Changing a nanobody against a bacterial phosphohistidine phosphatase

Target phosphatase: MSSTTKTVLILRHAKSSWDTPSISDKDRPLNSRGQRDAPKVGQLLIEEQLVPDLILTSSAKRARQTANLVVGSSQYAHGITEVSQFYLAQPLAYMSYLSDLPDHYSRVMVIGHNPGLELLIDELTGCHETMPTAALAQVCLPIDNWPEILSLNNKNRGQLIRLWRPKETFIQ

Starting nanobody: QVQLQESGGGLVQPGGSLRLSCAASGTTFIGFSLGWYRQAPGKERELVASILGDGITSYAESVEGRFTISRDNVKNTLYLQMNSLKPEDTAMYYCRDWDIDSWGQGTQVTVSS

Structure prediction before any mutation:
Amino acid sequence: MSSTTKTVLILRHAKSSWDTPSISDKDRPLNSRGQRDAPKVGQLLIEEQLVPDLILTSSAKRARQTANLVVGSSQYAHGITEVSQFYLAQPLAYMSYLSDLPDHYSRVMVIGHNPGLELLIDELTGCHETMPTAALAQVCLPIDNWPEILSLNNKNRGQLIRLWRPKETFIQ
Amino acid sequence: QVQLQESGGGLVQPGGSLRLSCAASGTTFIGFSLGWYRQAPGKERELVASILGDGITSYAESVEGRFTISRDNVKNTLYLQMNSLKPEDTAMYYCRDWDIDSWGQGTQVTVSS
């Protein structure tokens, strides 16, 4: 059975620290809760058989740290790609970057920030969902080629398959 | 422990102005990503304006040029200045803090024709 769809995994960076007020927003790191939650996302990817073939992260430190921790616990076997355009981005920045991807990528993770990620889910699927830190959304797109992501409409919308929120998922 | 409290709503005539405020207790707004949502009767809640941790602002197309989001770090308060109000702006307005995943309780804005 051949795949005629693409998967976008949408991950909001894990919880960040406010302990050092003089640090710029871009350089703000994960706090201890974020450091504990991010590896749990990597383990979740294994358990659900959703390890991506490409990870794209915002250039913010909290996103890069989230990406590194997810990689360390997920058996992801490739380098992480830093995308400066994802820093505090609106949906179009994510969609435009994805539209340029080689078509052999079929399951791609983006790591970013709100409100842009909540708006991205709405743009791709029509679903109005909140995404706390370290929340992971699985979106299935009815496209064969990445450029088609820019042509989605009411007739060929993506589908939100699952949304994992830390407080519901990581209570053990 | 963090509480968000909106104020400044009320009844206003078309073309008028209001300024909404959202005060936080138990935390600071410095560096936080914050926003205003609204929900009109029978409609889905929509993001109206945002101000992100780096200071970048964004607006829904329906309010761009008329509404201004800002913050006062000394007073720890988020604002929404609403000018040239239209009946379509009638809604309950909510303060949103994405960094602590918190909502305010809302303040009603009514623009009567």
């Amino acid at each position: 059975m051949s795949s005629t769809t693409k998967t976008v995994l949408i991950l909001r960076h894990a919880k960040s620290s406010w302990d050092t007020p003089s640090i710029s927003d871009k350089d703000r790191p994960l706090n201890s809760r974020g450091q504990r939650d991010a590896p749990k996302v990597g383990q979740l990817l294994i358990e659900e058989q959703l390890v991506p073939d490409l990870i794209l992260t915002s250039s913010a430190k909290r996103a890069r740290q989230t990406a590194n921790l997810v990689v360390g616990s997920s058996q992801y076997a490739h380098g992480i790609t830093e995308v400066s355009q994802f820093y505090l981005a609106q949906p179009l920045a994510y969609m435009s970057y994805l539209s340029d991807l080689p078509d052999h990528y079929s399951r791609v993770m983006v790591i970013g920030h709100n409100p842009g990620l909540e708006l991205l889910i709405d743009e791709l699927t029509g679903c109005h969902e909140t995404m706390p830190t370290a929340a992971l959304a699985q979106v299935c797109l009815p496209i064969d080629n990445w450029p088609e992501i820019l042509s989605l409409n009411n007739k060929n919308r993506g589908q939100l398959i699952r949304l994992w929120r830390p407080k519901e998922t990581f209570i053990q | 422990q963090v509480q968000l409290q909106e104020s400044g709503g009320g009844l206003v005539q078309p073309g008028g102005s209001l300024r909404l405020s959202c005060a936080a207790s138990g935390t600071t707004f410095i560096g936080f990503s914050l926003g205003w949502y609204r929900q009109a009767p029978g409609k889905e809640r929509e993001l109206v304006a945002s101000i992100l941790g780096d200071g970048i602002t964004s607006y829904a197309e329906s309010v761009e040029g008329r509404f201004t989001i800002s913050r006062d770090n000394v007073k720890n308060t988020l604002y929404l200045q609403m000018n040239s109000l239209k009946p379509e702006d009638t809604a309950m307005y909510y303060c949103r803090d994405w960094d602590i995943d918190s909502w305010g309780q809302g303040t009603q804005v009514t623009v009567s024709s």

The site on the target combines nonpolar residues (Trp18, Leu88, Pro115, Leu119 and Pro132) with charged and polar ones, including Arg12, Lys15, Asp25, Arg28, Gln90 and Glu118. The nanobody meets it with its three CDR loops and part of its framework. Numbering is sequential along each chain and follows no antibody scheme.

Nothing here is measured in a laboratory: structures and outcomes alike are computed. Each step changes the nanobody and compares the result with the parent sequence, the best design up to that point.

Changing leucine 52 to tyrosine should make binding much weaker. In the parent sequence this CDR2 leucine rests against the target's Leu88 and Pro115, whereas the variant yields no reliable model of the complex. A rigid ring with a polar tip probably fits this nonpolar patch poorly, and Leu52 stays.

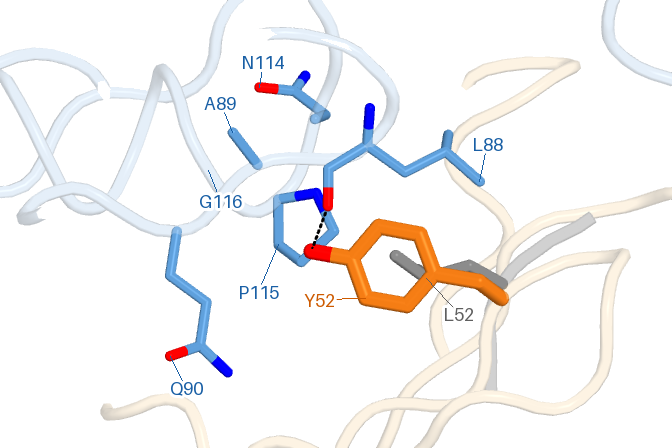
Leucine 52 to tyrosine near target Leu88 and Pro115, with the old side chain gray, the new one orange and target residues blue. In every panel, a dashed line is a polar contact in that particular model; the description keeps to bonds found in a majority of the models.

When leucine 52 goes to methionine and serine 58 to leucine, binding is predicted to weaken. The pair replaces the branched side chain on the target's Leu88 and Pro115 and removes the hydroxyl that hydrogen-bonds to its Gln90. No dependable pose emerges, neither change can be blamed alone, and both are dropped.

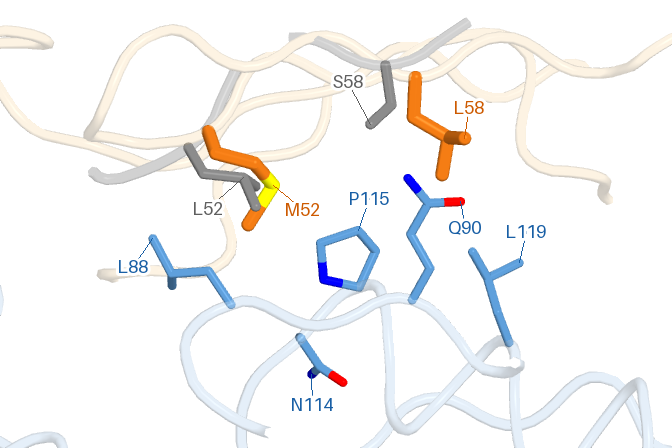
Leucine 52 to methionine and serine 58 to leucine, near target Leu88, Gln90 and Pro115.

For aspartate 54 to lysine with aspartate 99 to glutamate, the computed outlook is negative. The binder's Asp54 lies against target Tyr87 and Leu88, while its Asp99, in CDR3, touches Trp18 and forms a salt bridge with Arg28. The variant cannot be placed with confidence. Either the reversed charge or the longer acid could be responsible, so both aspartates remain.

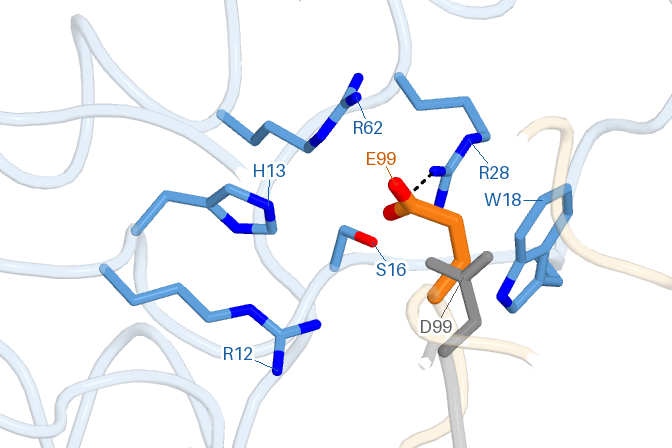
Aspartate 99 to glutamate near target Trp18 and Arg28.

In silico, aspartate 54 to phenylalanine lowers affinity sharply. An aromatic ring might seem a natural partner for the target's Tyr87 and Leu88, but no convincing complex results. The position may need polarity or charge more than nonpolar bulk, and the change is discarded.

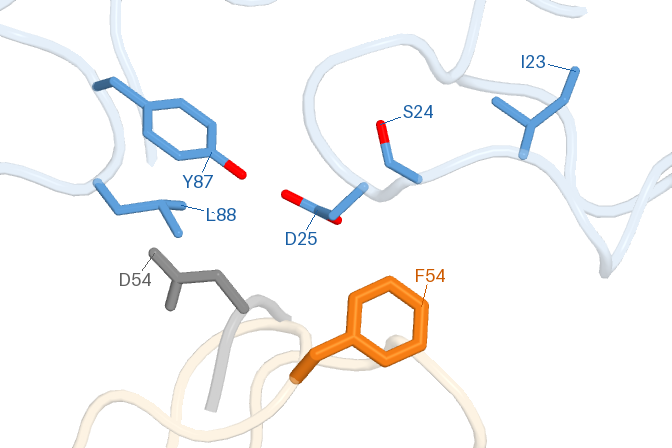
Aspartate 54 to phenylalanine, laid onto the parent's pose near target Asp25, Tyr87 and Leu88.

Against the parent sequence, phenylalanine 32 to serine is predicted to bind far worse. The CDR1 phenylalanine lies on the target's Trp18, and with serine the pose becomes uncertain. Serine is presumably too small to cover the broad indole ring, so it is not kept.

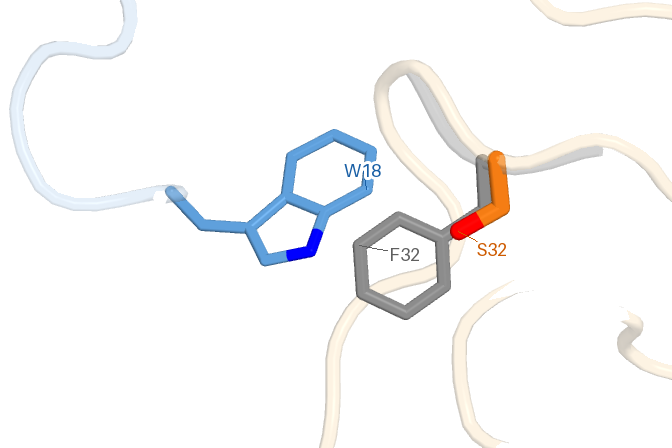
Phenylalanine 32 to serine beside target Trp18.

Changing leucine 52 to phenylalanine should greatly weaken binding. As with tyrosine, the packing on target Leu88 and Pro115 gives way to an unreliable pose. Phenylalanine has no hydroxyl, which points to the ring's size or shape as the shared problem. Leu52 is retained.

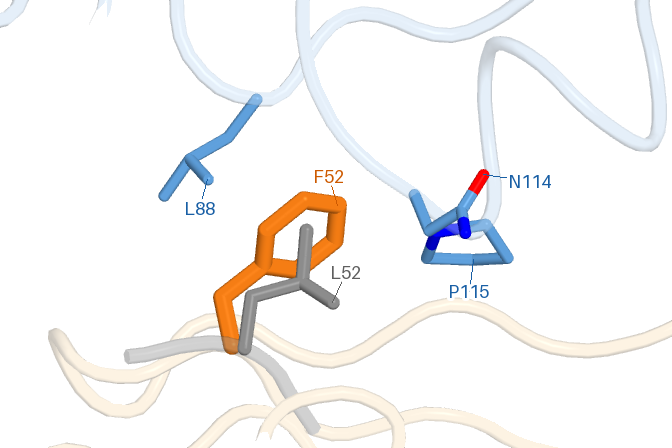
Leucine 52 to phenylalanine, laid onto the parent's pose near target Leu88 and Pro115.

When phenylalanine 32 becomes histidine, binding is expected to strengthen. Both rings lie against the target's Trp18, so the contacts alone do not explain the gain. Histidine may offer a better fit by keeping a flat face while being smaller and more polar. His32 enters the parent sequence.

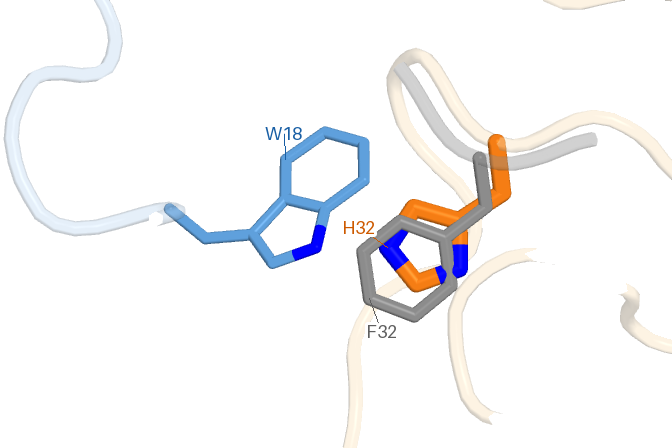
Phenylalanine 32 to histidine beside target Trp18.

The computed outlook for aspartate 101 to glutamine is strongly negative. This CDR3 aspartate forms a salt bridge with the target's Arg12, rests on Pro132 and hydrogen-bonds to the backbone of Thr133. Glutamine leaves no trustworthy pose, probably because a longer, neutral side chain cannot reproduce that arrangement. Asp101 stays.

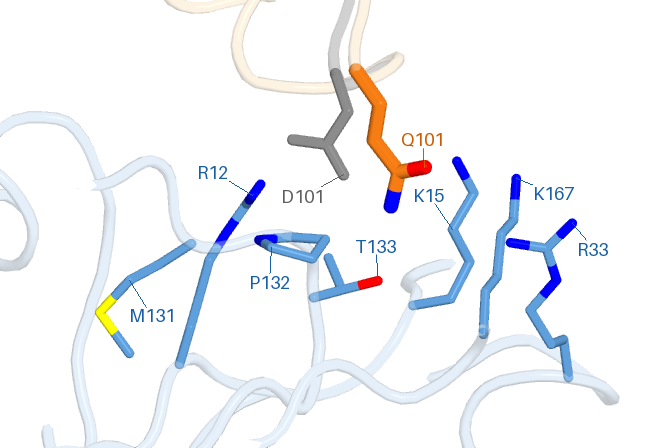
Aspartate 101 to glutamine, laid onto the parent's pose near target Arg12, Pro132 and Thr133.

In silico, serine 58 to tyrosine raises affinity. In the current parent, serine only grazes the target's Gln90, whereas tyrosine packs against it. The larger side chain appears to close a gap at this end of CDR2, and Tyr58 is carried forward.

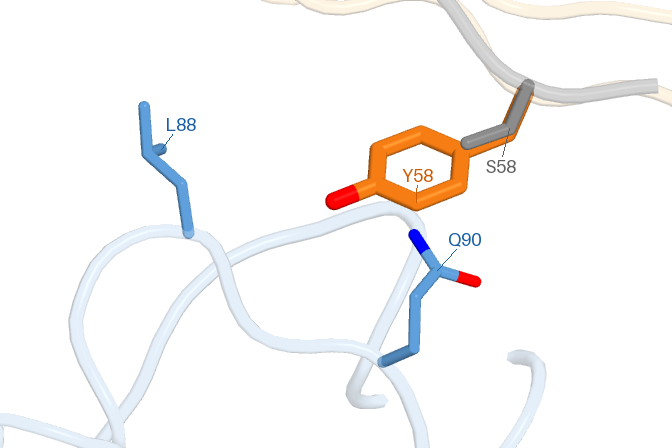
Serine 58 to tyrosine near target Leu88 and Gln90.

Compared with this new parent sequence, tyrosine 58 to leucine is predicted to bind worse. Leucine still reaches the target's Gln90, so contact alone is evidently not enough. A flat ring with a hydroxyl may complement the glutamine's amide better than an aliphatic branch does. Tyr58 remains.

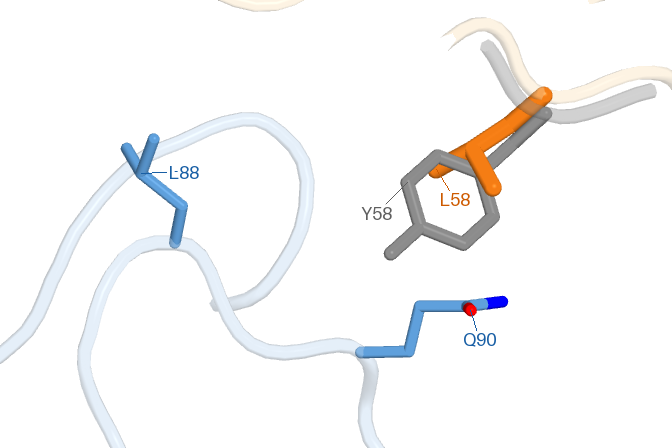
Tyrosine 58 to leucine near target Leu88 and Gln90.

Changing isoleucine 100 to glutamate should make binding tighter. The CDR3 isoleucine has no lasting contact with the target, and glutamate just brushes its Lys15. Attraction between opposite charges is a plausible reason, although no salt bridge appears. Glu100 is adopted.

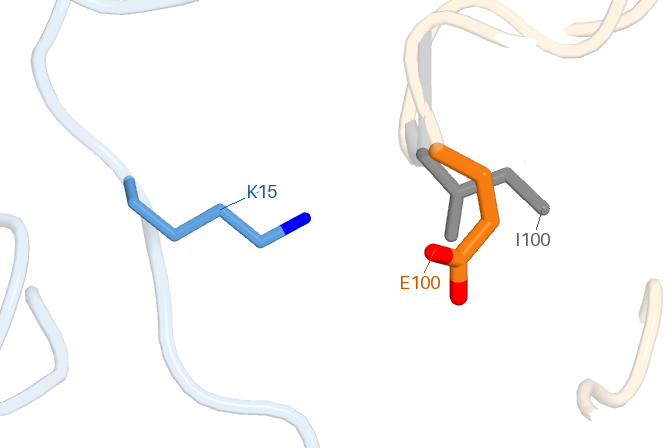
Isoleucine 100 to glutamate near target Lys15.

When arginine 96 is replaced by leucine, predicted binding weakens greatly. The CDR3 arginine forms a salt bridge with the target's Glu118, and the variant has no well-defined pose. Leucine supplies neither the charge nor the reach of arginine, and either could matter. Arg96 is kept.

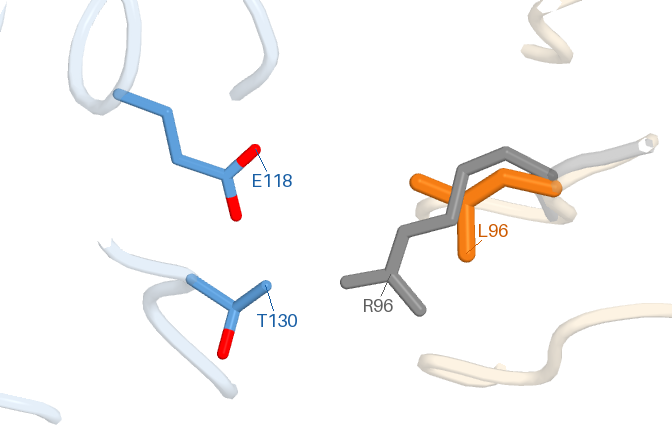
Arginine 96 to leucine, laid onto the parent's pose near target Glu118 and Thr130.

For histidine 32 to tryptophan, the modelled outlook is negative. Tryptophan still lies on the target's Trp18, and the binder's Glu100 even gains a salt bridge with target Lys15, so the contacts do not account for the loss. Taken with serine and phenylalanine, the result suggests that this position prefers a ring, but a compact one. His32 stays.

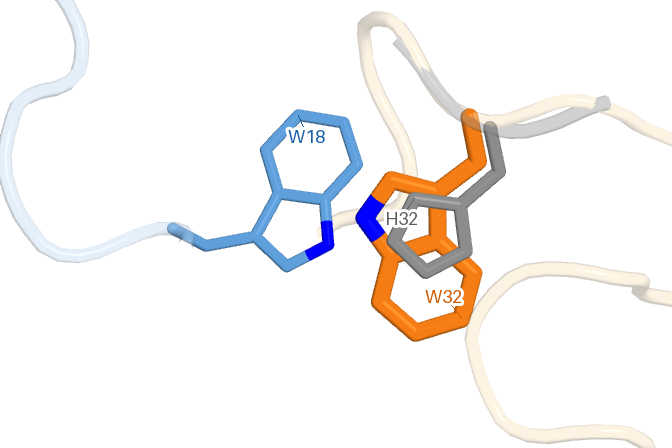
Histidine 32 to tryptophan beside target Trp18.

In silico, aspartate 54 to valine lowers affinity substantially. Aspartate touches the target's Leu88, and valine touches both Leu88 and Asp25. The extra contact puts a nonpolar group beside a charged residue, which may be unrewarding. As with phenylalanine, the result hints at a need for polarity here, and valine is rejected.

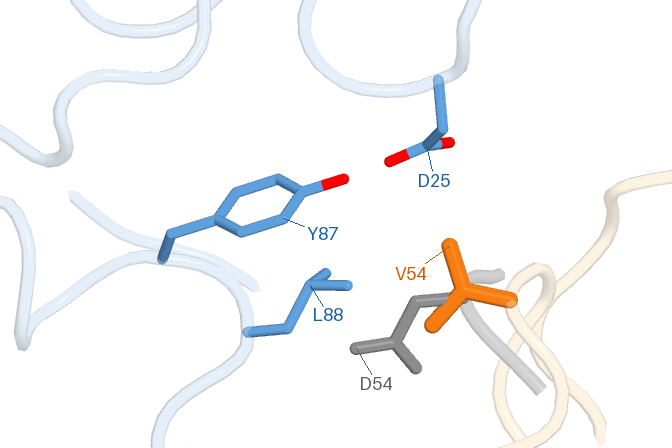
Aspartate 54 to valine near target Asp25, Tyr87 and Leu88.

Relative to the parent sequence, serine 50 to aspartate is computed to bind far worse. The CDR2 serine makes only glancing contact with the target's Pro115, yet the variant cannot be positioned reliably. A carboxylate beside this nonpolar ring would probably shed water without finding a partner. Ser50 remains.

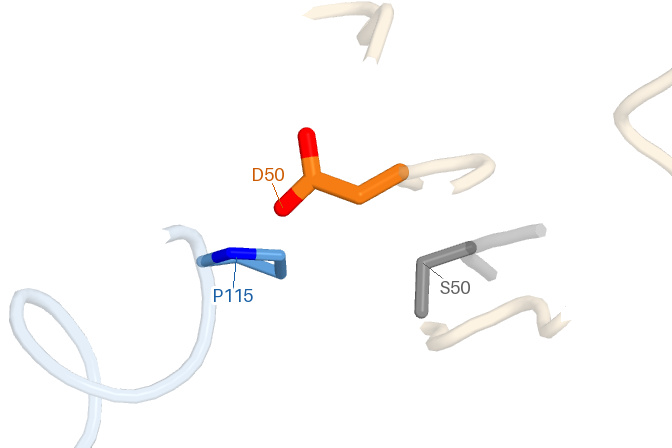
Serine 50 to aspartate near target Pro115.

Changing phenylalanine 29 to isoleucine should tighten binding. Neither residue makes steady contact with the target, and the salt bridge from the binder's Arg96 to target Glu118 is lost, so the contacts offer no explanation. An indirect effect on the shape of CDR1 is possible. Ile29 joins the parent sequence.

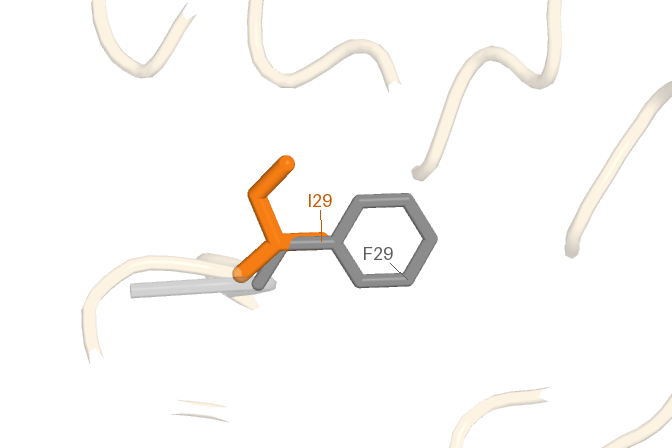
Phenylalanine 29 to isoleucine, with no target residue close enough to be drawn.

When arginine 96 becomes alanine, binding is expected to weaken severely. By now the arginine only skims the target's Glu118 and Thr130, but without it no credible pose is found. Its value therefore seems to go beyond one salt bridge, perhaps lying in overall charge balance or in support for CDR3. Arg96 stays.

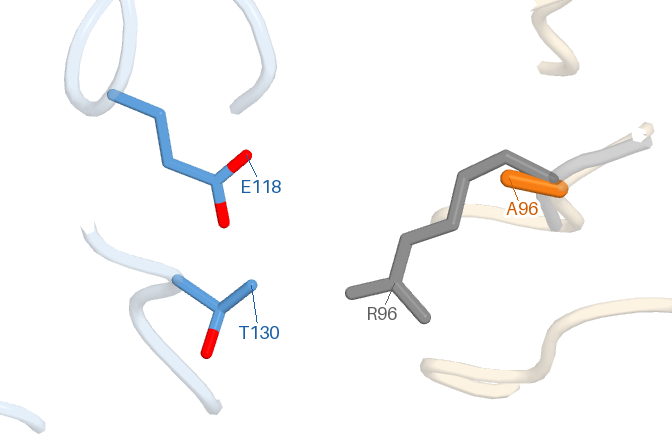
Arginine 96 to alanine, laid onto the parent's pose near target Glu118 and Thr130.

For aspartate 54 to glutamate with glycine 55 to aspartate, the computed outlook is positive. Where Asp54 rested on target Leu88, the longer Glu54 hydrogen-bonds to the backbone of target Asp25. Position 55 makes no lasting contact before or after. Elsewhere, the binder's Tyr58 gains a hydrogen bond to the Leu88 backbone, while its Tyr37 loses one to Glu118 and its Asp99 loses the salt bridge to Arg28. The new backbone bonds may outweigh these losses, but neither change can take sole credit. Both are kept.

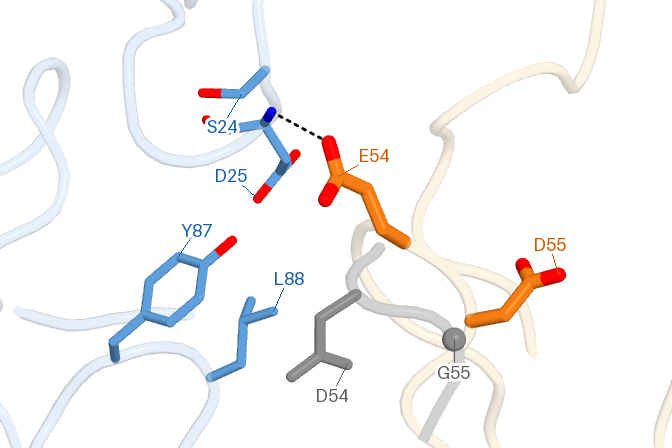
Aspartate 54 to glutamate and glycine 55 to aspartate, near target Asp25 and Leu88.

This design is the best overall. It carries Ile29, His32, Glu54, Asp55, Tyr58 and Glu100, has a confidently modelled interface, and is predicted to bind far better than the starting nanobody.

Final nanobody: QVQLQESGGGLVQPGGSLRLSCAASGTTIIGHSLGWYRQAPGKERELVASILGEDITYYAESVEGRFTISRDNVKNTLYLQMNSLKPEDTAMYYCRDWDEDSWGQGTQVTVSS

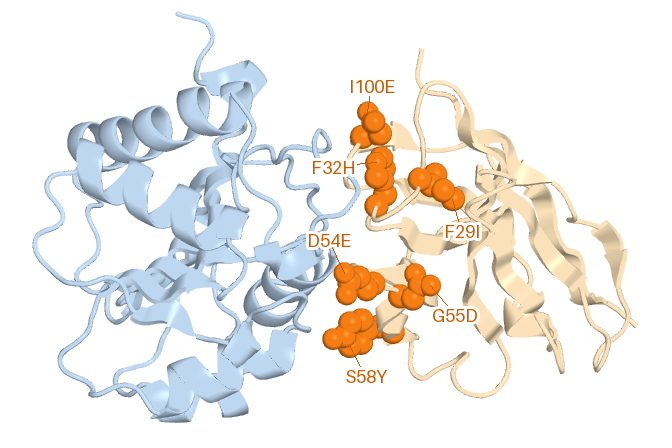
The final complex, with the target pale blue, the nanobody pale orange and side chains that differ from the start as orange spheres.

The predictions favor a binder that covers the target's nonpolar patch with aliphatic side chains: Leu52 on Leu88 and Pro115, and framework Leu47 on Pro115 and Leu119. The binder's Trp98 lies against target Asn114 and Pro115 and hydrogen-bonds to Arg12 and Glu118, while its Glu44 touches His128. Positions 44, 47 and 98 are never varied, so their preferences remain untested.

Around this center, the predictions favor a compact histidine ring at binder position 32 for target Trp18, and tyrosine at 58 for Gln90 and the Leu88 backbone. They favor acids at 101 for Arg12, at 100 near Lys15, and at 54, where glutamate, introduced with Asp55, reaches the Asp25 backbone. The binder's Asp99 adds contacts with Trp18 and Lys15. Arg96 and Ile29 are also preferred, despite little or no direct contact.

The same predictions argue against aromatic rings at binder position 52, nonpolar residues at 54, an acid at 50, serine or tryptophan at 32, and leucine in place of Tyr58. Replacing Arg96 or Asp101 with a neutral residue brings a large predicted loss in every case tried.